Scientist: The target is a WYL domain-containing protein from Alphaproteobacteria: MDNSRILEAIALRHCLGARYNKLALVLAPHVLYKRNDSFFIDAITITRDGQEPREPKVGSYNLAGLSDLEVLETTFQEHPLFNRMDPKYRDNTLFMIDAD

The starting binder is a nanobody: EVQLVESGGGVVQPGGSLRLSCAASGFTVSDYNMYWYRQAAGIERELIASIIDEEFIFYVDSVKGRFTISRDNSENTMYLQMNSLRAEDTGLYYCATSDPRDLLGRKVWGQGTLVTVSS

Computed backbone of the complex, before any changes:
């Protein structure tokens, strides 16, 4: 796991290419947090196997299931569906996109 | 009160090395996210390195392989070892910290230490 690519994408608000459960994803990662001794990111899925999802939503991805990480040139802004004050992030967040 | 004080800046020739220190008070360095930023004249501060938990360390490409971030819990201090310095590394270097439990991501900043790389 190349943890530095996760941090780079969150810190610089760059989209992240990844593979998860054999799917090719483009993600906008908003937060890295810990749950049950595992690390997760919550991200907006930009594409799944090259296609935009029908509805945007915040997905949760176990870092252990992500591979082939690539920080992309495409950038993102904080998405309205992302609730940085969600109780699941309290006491568990390692790193989150900066508030504007 | 959370406070940070940087030191170790100075004038160095290209190819030289410096080690910056960030002495922390009011918190334990291993419990917080710690960052190094730099600011060249006329541009905004840029994040150059961070250490998040012992498992997550990040460097921007321009310093990767030349700079090393670390922290020493017994000294309650973060360091930036800068090797192979270049003229473009000249600037004010700031350490910053954030409490990961603060979901607004508010940072506390040091006052900065000047690094000048000149031939």
């Amino acid at each position: 796991m190349d943890n530095s690519r996760i941090l780079e994408a969150i810190a610089l608000r760059h989209c992240l290419g990844a593979r998860y459960n054999k799917l090719a994803l483009v993600l906008a990662p908003h937060v890295l947090y810990k749950r049950n001794d595992s690390f997760f990111i919550d991200a907006i899925t930009i594409t799944r196997d090259g296609q935009e999802p029908r509805e945007p939503k915040v997905g949760s991805y176990n870092l252990a299931g992500l591979s082939d990480l690539e920080v992309l040139e495409t950038t993102f802004q904080e998405h309205p569906l992302f609730n940085r004050m969600d109780p699941k992030y309290r006491d568990n967040t390692l790193f989150m996109i900066d508030a504007d | 009160e959370v406070q940070l004080v940087e030191s170790g800046g100075g004038v160095v020739q290209p190819g030289g090395s410096l080690r910056l220190s960030c002495a922390a008070s009011g918190f334990t360095v291993s419990d917080y996210n710690m960052y190094w930023y730099r600011q060249a004249a006329g541009i905004e501060r840029e994040l150059i390195a961070s250490i998040i938990d012992e498992e997550f360390i990040f460097y921007v490409d321009s310093v990767k392989g030349r700079f090393t971030i670390s922290r020493d819990n017994s000294e309650n201090t973060m360091y930036l070892q800068m090797n192979s310095l270049r003229a473009e590394d000249t600037g004010l270097y700031y350490c910053a910290t954030s409490d990961p439990r603060d979901l607004l991501g508010r940072k506390v900043w040091g006052q900065g230490t000047l690094v000048t790389v000149s031939s």

Numbering each chain sequentially, how does it sit?

Colleague: Its CDR2 loop covers a hydrophobic patch around target Leu7, Leu94 and Phe95, while CDR3 touches target Met85 and forms salt bridges with Asp91 and Asp98. All structures and mutation effects here are predicted, not measured. Each candidate is made from, and compared with, the best design so far, called the reference.

Scientist: Is I52W in the binder a favourable change for binding?

Colleague: No, it is predicted to be unfavourable. Binder Ile52 nestles against target Leu7, Leu94 and Phe95, and with tryptophan no reliable binding pose emerges. The double ring is probably too bulky for that space.

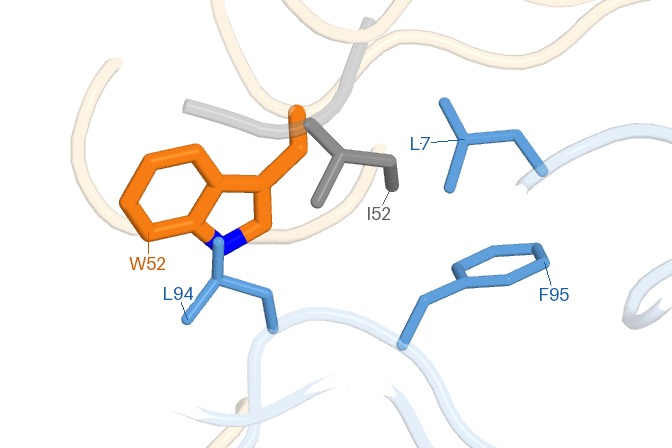
I52W is shown with the old side chain gray, the new one orange, and target Leu7, Leu94 and Phe95 blue. The close-ups each come from a single predicted structure, whose polar contacts are dashed; the text counts only contacts that most of the models share.

Scientist: Does the L104Y candidate bind more tightly than the reference?

Colleague: No, less tightly, by prediction. Leu104 in CDR3 rests on target Met85, whereas the tyrosine candidate cannot be placed with confidence. A rigid, polar-tipped ring may fit poorly there.

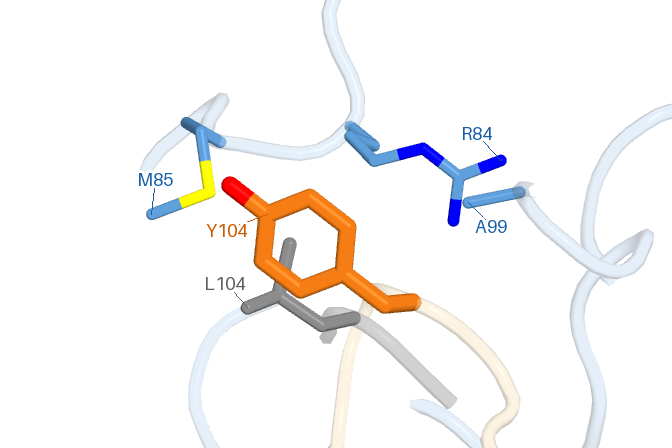
L104Y is shown beside target Arg84, Met85 and Ala99.

Scientist: Would F56S disrupt binding?

Colleague: Yes, predicted binding suffers. Phe56 in CDR2 reaches target Asn3, Leu7, Leu32, Phe39, Leu63 and Leu94. Serine gives no dependable pose, presumably because a small polar group leaves this mostly hydrophobic pocket unfilled.

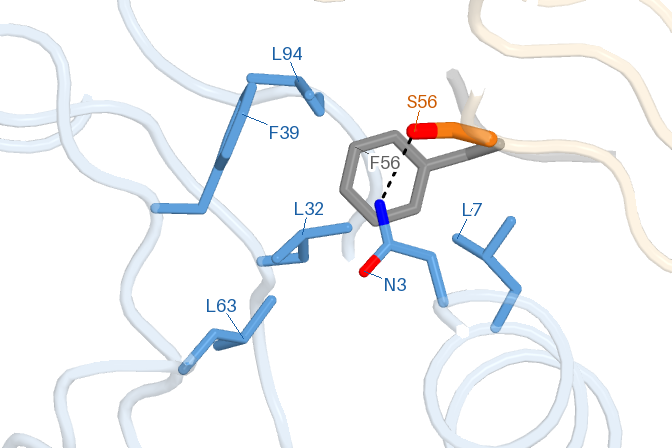
F56S is shown among target Asn3, Leu7, Leu32, Phe39, Leu63 and Leu94.

Scientist: Could you say whether S50K is favourable?

Colleague: It is computed to be unfavourable. Ser50 in CDR2 only grazes target Leu7, and with lysine the binder's placement is uncertain. A long, charged side chain may be hard to accommodate beside the hydrophobic patch.

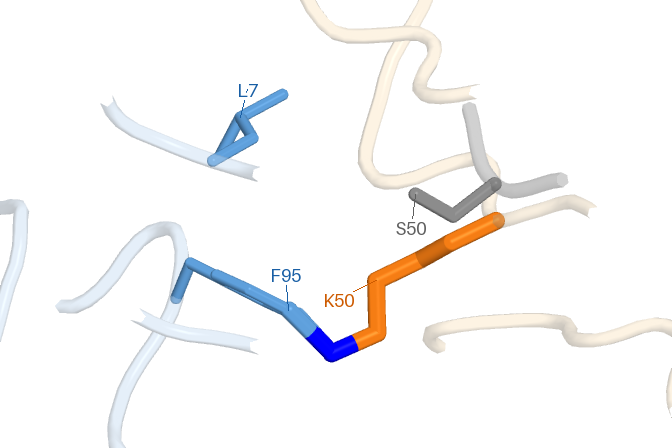
S50K is shown near target Leu7 and Phe95.

Scientist: Does R101L tighten binding?

Colleague: No, it is expected to loosen it. Arg101 in CDR3 lies against target Asp91 and forms a salt bridge with it. Leucine cannot pair with that charge, which may explain why no convincing complex appears.

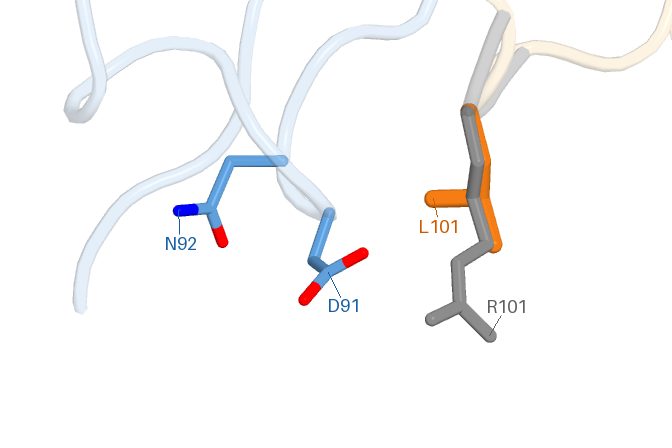
R101L is shown with target Asp91 and Asn92.

Scientist: Would F58L interfere with binding?

Colleague: No, it enhances predicted binding and becomes the reference. In CDR2, Leu58 contacts target Leu7 and Glu8 just as phenylalanine does, while binder Glu55 loses its contact with target Phe39. Leucine may fit this helix more comfortably, but the contacts alone don't explain the gain.

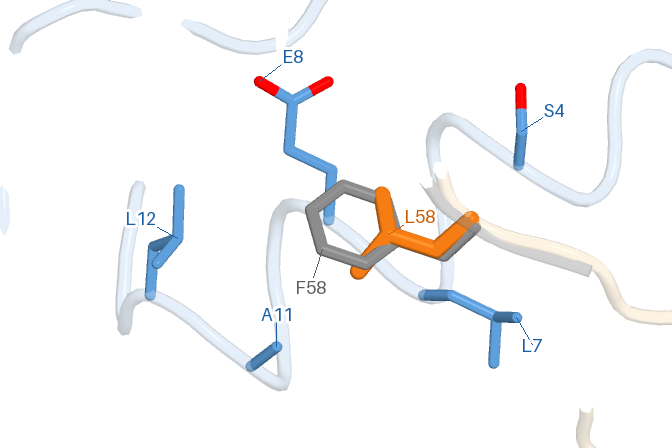
F58L is shown against target Ser4, Leu7, Glu8, Ala11 and Leu12.

Scientist: Is L58G a favourable mutation?

Colleague: No, it is strongly unfavourable in the prediction. Glycine removes the side chain that meets target Leu7 and Glu8, and no trustworthy pose remains. Lost packing and a floppier backbone could both contribute.

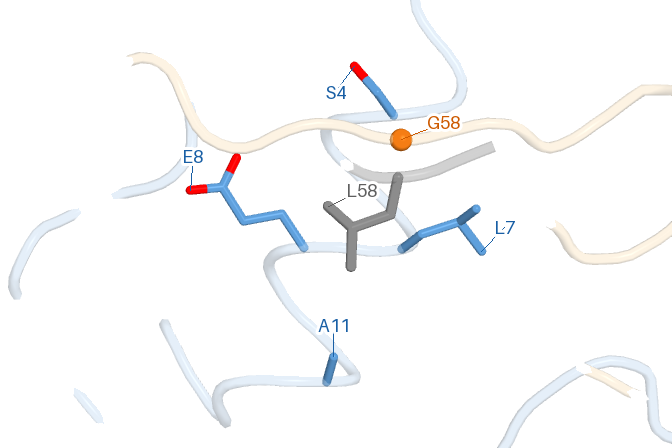
L58G is shown with target Ser4, Leu7, Glu8 and Ala11.

Scientist: Does the P100N candidate hold the target more tightly?

Colleague: No, far less tightly, as modelled. Pro100 in CDR3 merely brushes target Thr93 and Leu94, yet asparagine leaves the pose unresolved. Such light contact doesn't account for so large a loss.

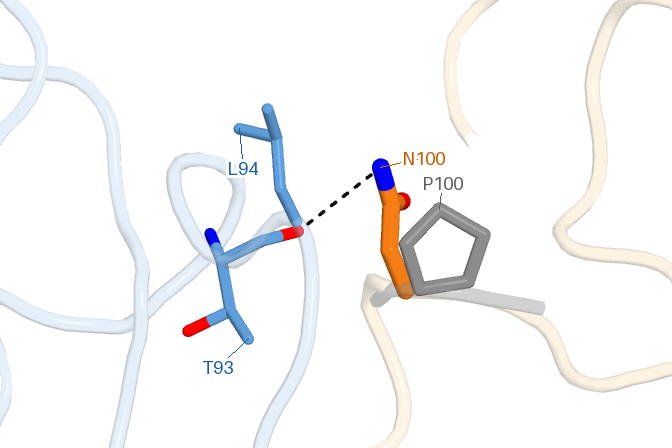
P100N is shown beside target Thr93 and Leu94.

Scientist: Would G105N disrupt binding?

Colleague: No, it greatly enhances predicted binding and joins F58L in the reference. Gly105 in CDR3 has no stable target contact, whereas asparagine hydrogen-bonds to target Asp98 and the backbone of Met96. Binder Leu104 also gains a backbone-to-backbone hydrogen bond with target Ala99. The short amide seems to fasten the loop along this stretch.

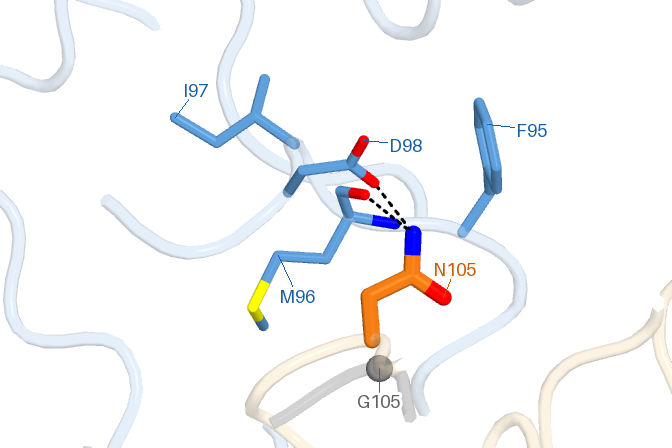
G105N is shown alongside target Phe95, Met96, Ile97 and Asp98.

Scientist: Does L58I count as favourable?

Colleague: No, the prediction is unfavourable. Isoleucine still meets target Leu7 and Glu8, and binder Val60 gains contact with target Leu12. However, binder Asn33 loses its hydrogen bond to target Leu94, Ile52 its packing there, and Glu55 its backbone hydrogen bond to target Asn3. Branching nearer the backbone may nudge the binder out of position.

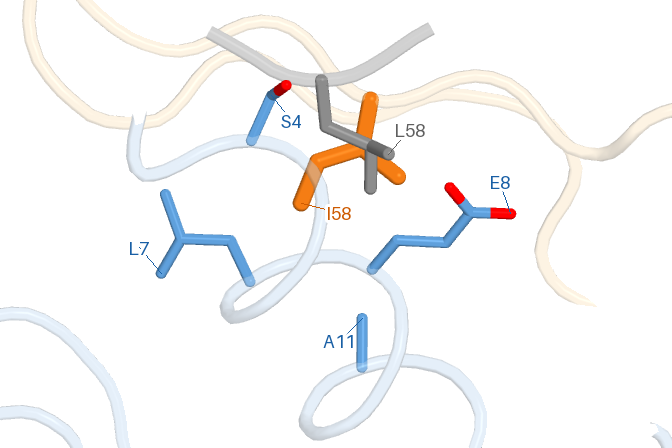
L58I is shown against target Ser4, Leu7, Glu8 and Ala11.

Scientist: Does the P100Q candidate bind more tightly than the reference?

Colleague: No, about as tightly in the prediction, so the reference keeps proline. Glutamine packs against target Leu94, where proline only skims it and Thr93. That contact may offset the loss of proline's rigidity.

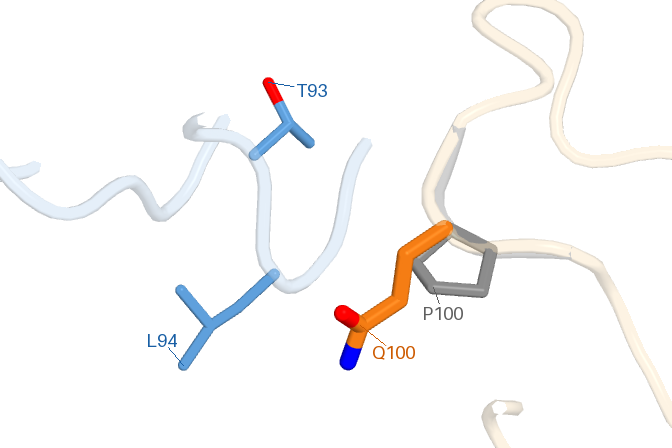
P100Q is shown near target Thr93 and Leu94.

Scientist: Would P100T disturb binding?

Colleague: Yes, computed binding drops sharply. Threonine touches target Thr93 and Leu94 as lightly as proline does, so the contacts offer no explanation. Since glutamine is tolerated, losing the proline ring cannot be the whole reason.

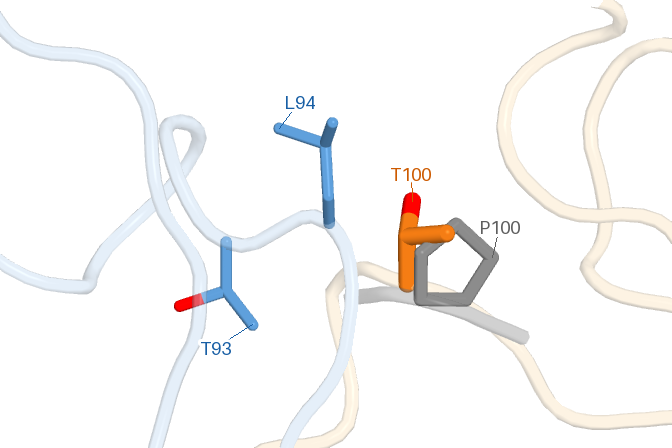
P100T is shown with target Thr93 and Leu94.

Scientist: Is N105I favourable for binding?

Colleague: No, it is predicted to be very unfavourable. Isoleucine's side chain cannot make asparagine's hydrogen bonds to target Met96 and Asp98, which probably explains why this candidate finds no clear pose.

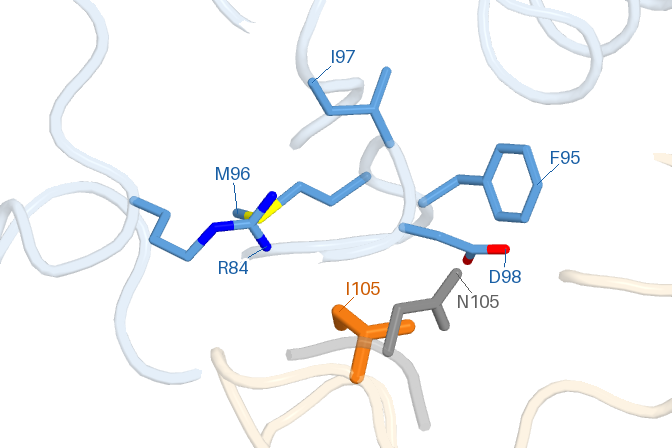
N105I is shown among target Arg84, Phe95, Met96, Ile97 and Asp98.

Scientist: Does L103Q make binding tighter?

Colleague: No, predicted binding is about equal, and leucine stays. Both residues at this CDR3 position lean on target Met85 and hydrogen-bond through their backbone to target Arg84. Glutamine adds a bond to the Arg84 backbone, perhaps only repaying the cost of shedding water.

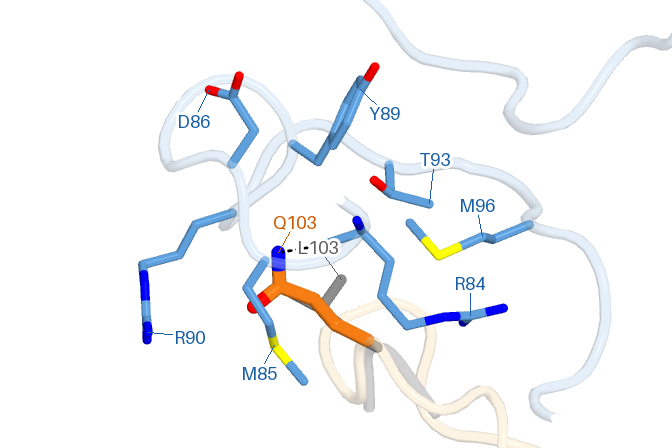
L103Q is shown with nearby target residues including Arg84, Met85, Tyr89 and Thr93.

Scientist: Would D53T disrupt binding?

Colleague: No, it improves modelled binding and is carried into the reference. Aspartate and threonine at this CDR2 position both scarcely reach target Leu94, so no new contact accounts for it. Removing a charge beside the hydrophobic patch may help.

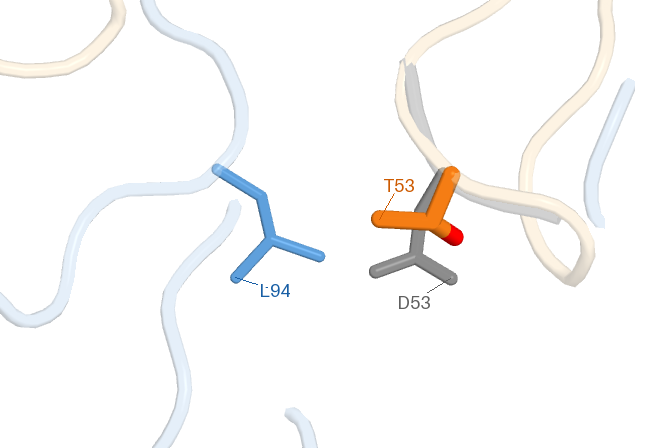
D53T is shown next to target Leu94.

Scientist: With binder Thr53 in place, is L103Q favourable?

Colleague: It is predicted to be neutral, so it is again left out. Glutamine keeps leucine's contacts and adds the same bond to target Arg84, while binder Leu104 gains contact with target Met85. Extra contacts need not mean a better design.

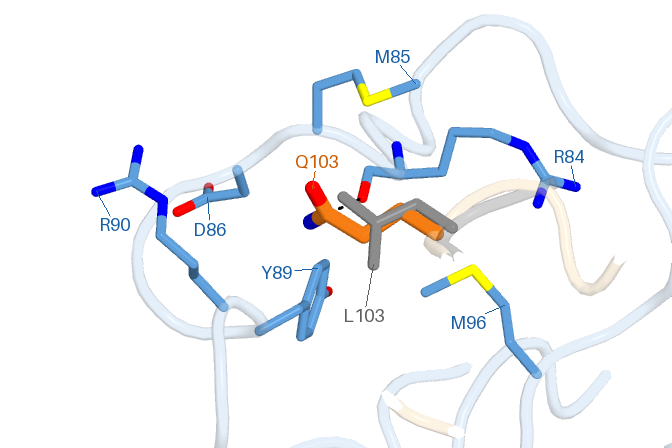
L103Q is shown with surrounding target residues including Arg84, Met85, Tyr89 and Met96.

Scientist: Does the I57T candidate bind more tightly?

Colleague: No, less tightly, according to the prediction. Either residue at this CDR2 position only grazes target Ser4 and Leu7, and binder Leu103 gains contact with target Tyr89. The contacts leave the loss unexplained, though isoleucine may support the binder's own structure.

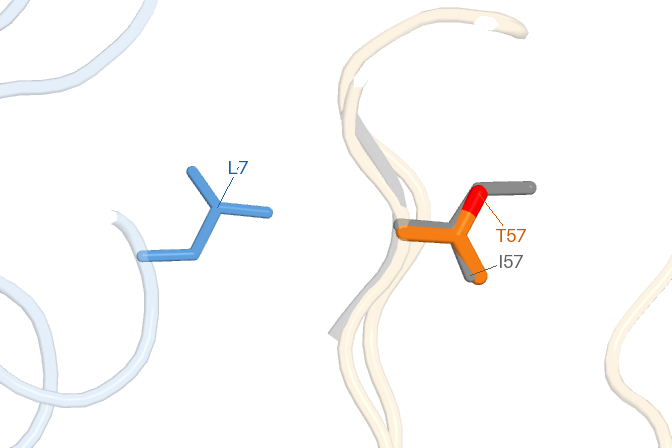
I57T is shown near target Leu7.

Scientist: Would N105K harm binding?

Colleague: Yes, predicted binding is severely disrupted. Lysine rests against target Met96 but lacks asparagine's hydrogen bonds, and forms no salt bridge with target Asp98 despite its charge. Binder Leu104 also loses both its backbone bond and its packing with target Ala99, suggesting that the loop loosens.

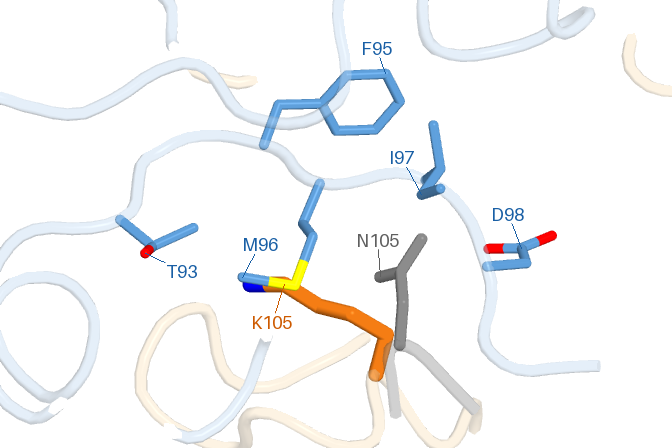
N105K is shown alongside target Thr93, Phe95, Met96, Ile97 and Asp98.

Scientist: Could you say whether N105Y is favourable?

Colleague: It is computed to be highly unfavourable. Tyrosine lies across target Thr93, Phe95 and Met96 and hydrogen-bonds to the backbones of Leu94 and Phe95. These contacts apparently cannot replace asparagine's bonds to target Met96 and Asp98.

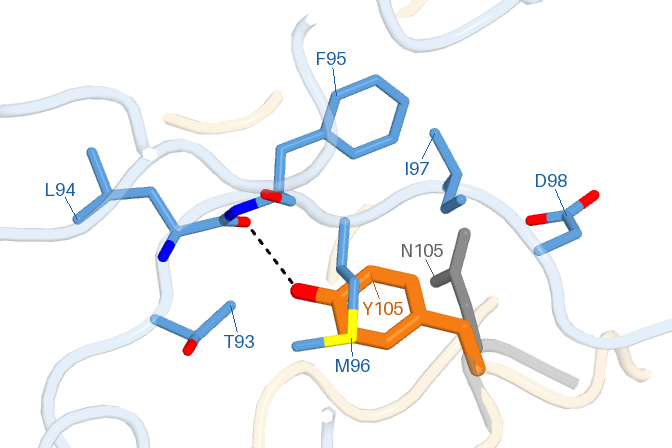
N105Y is shown along the target stretch from Thr93 to Asp98.

Scientist: Which candidate ranks highest overall?

Colleague: The one combining D53T, F58L and G105N, which has a confidently modelled interface and is predicted to bind far better than the start: EVQLVESGGGVVQPGGSLRLSCAASGFTVSDYNMYWYRQAAGIERELIASIITEEFILYVDSVKGRFTISRDNSENTMYLQMNSLRAEDTGLYYCATSDPRDLLNRKVWGQGTLVTVSS

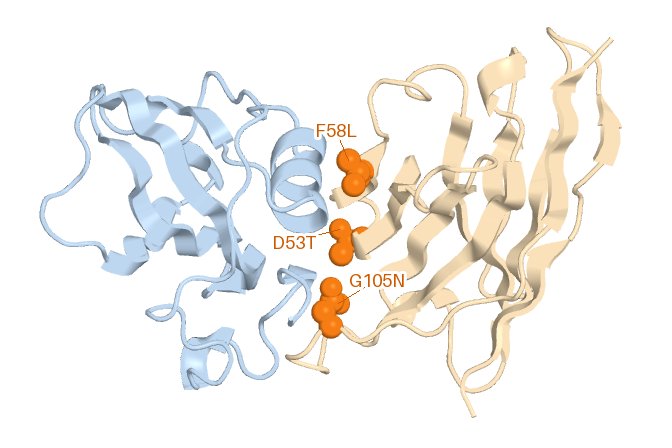
The whole final complex is shown with the target pale blue, the binder pale orange, and side chains that differ from the start as orange spheres.

Scientist: What does this target want from a binder?

Colleague: The predictions favour well-fitted hydrophobic side chains in CDR2: aromatic Phe56 in the pocket, Ile52 against target Leu7, Leu94 and Phe95, and Leu58 on the helix. Binder Asn33 and Tyr35 support these by bonding to target Leu94 and covering Phe95, respectively. Nearby in the binder, threonine is preferred to aspartate at 53, and isoleucine to threonine at 57.

In CDR3, they favour the short amide of Asn105 bonding to target Met96 and Asp98, with binder Leu104 against target Ala99 and binder Lys107 paired with Asp98. Binder Arg101 is preferred to leucine in the starting design, although its salt bridge is absent from the final interface. Positions 100 and 103 tolerate glutamine without gaining from it.

They disfavour bulky rings at binder positions 52 and 104, lysine at 50, serine at 56, glycine or isoleucine at 58, and asparagine or threonine at 100. At 105, glycine, isoleucine, lysine and tyrosine all fall far short of asparagine in predicted binding.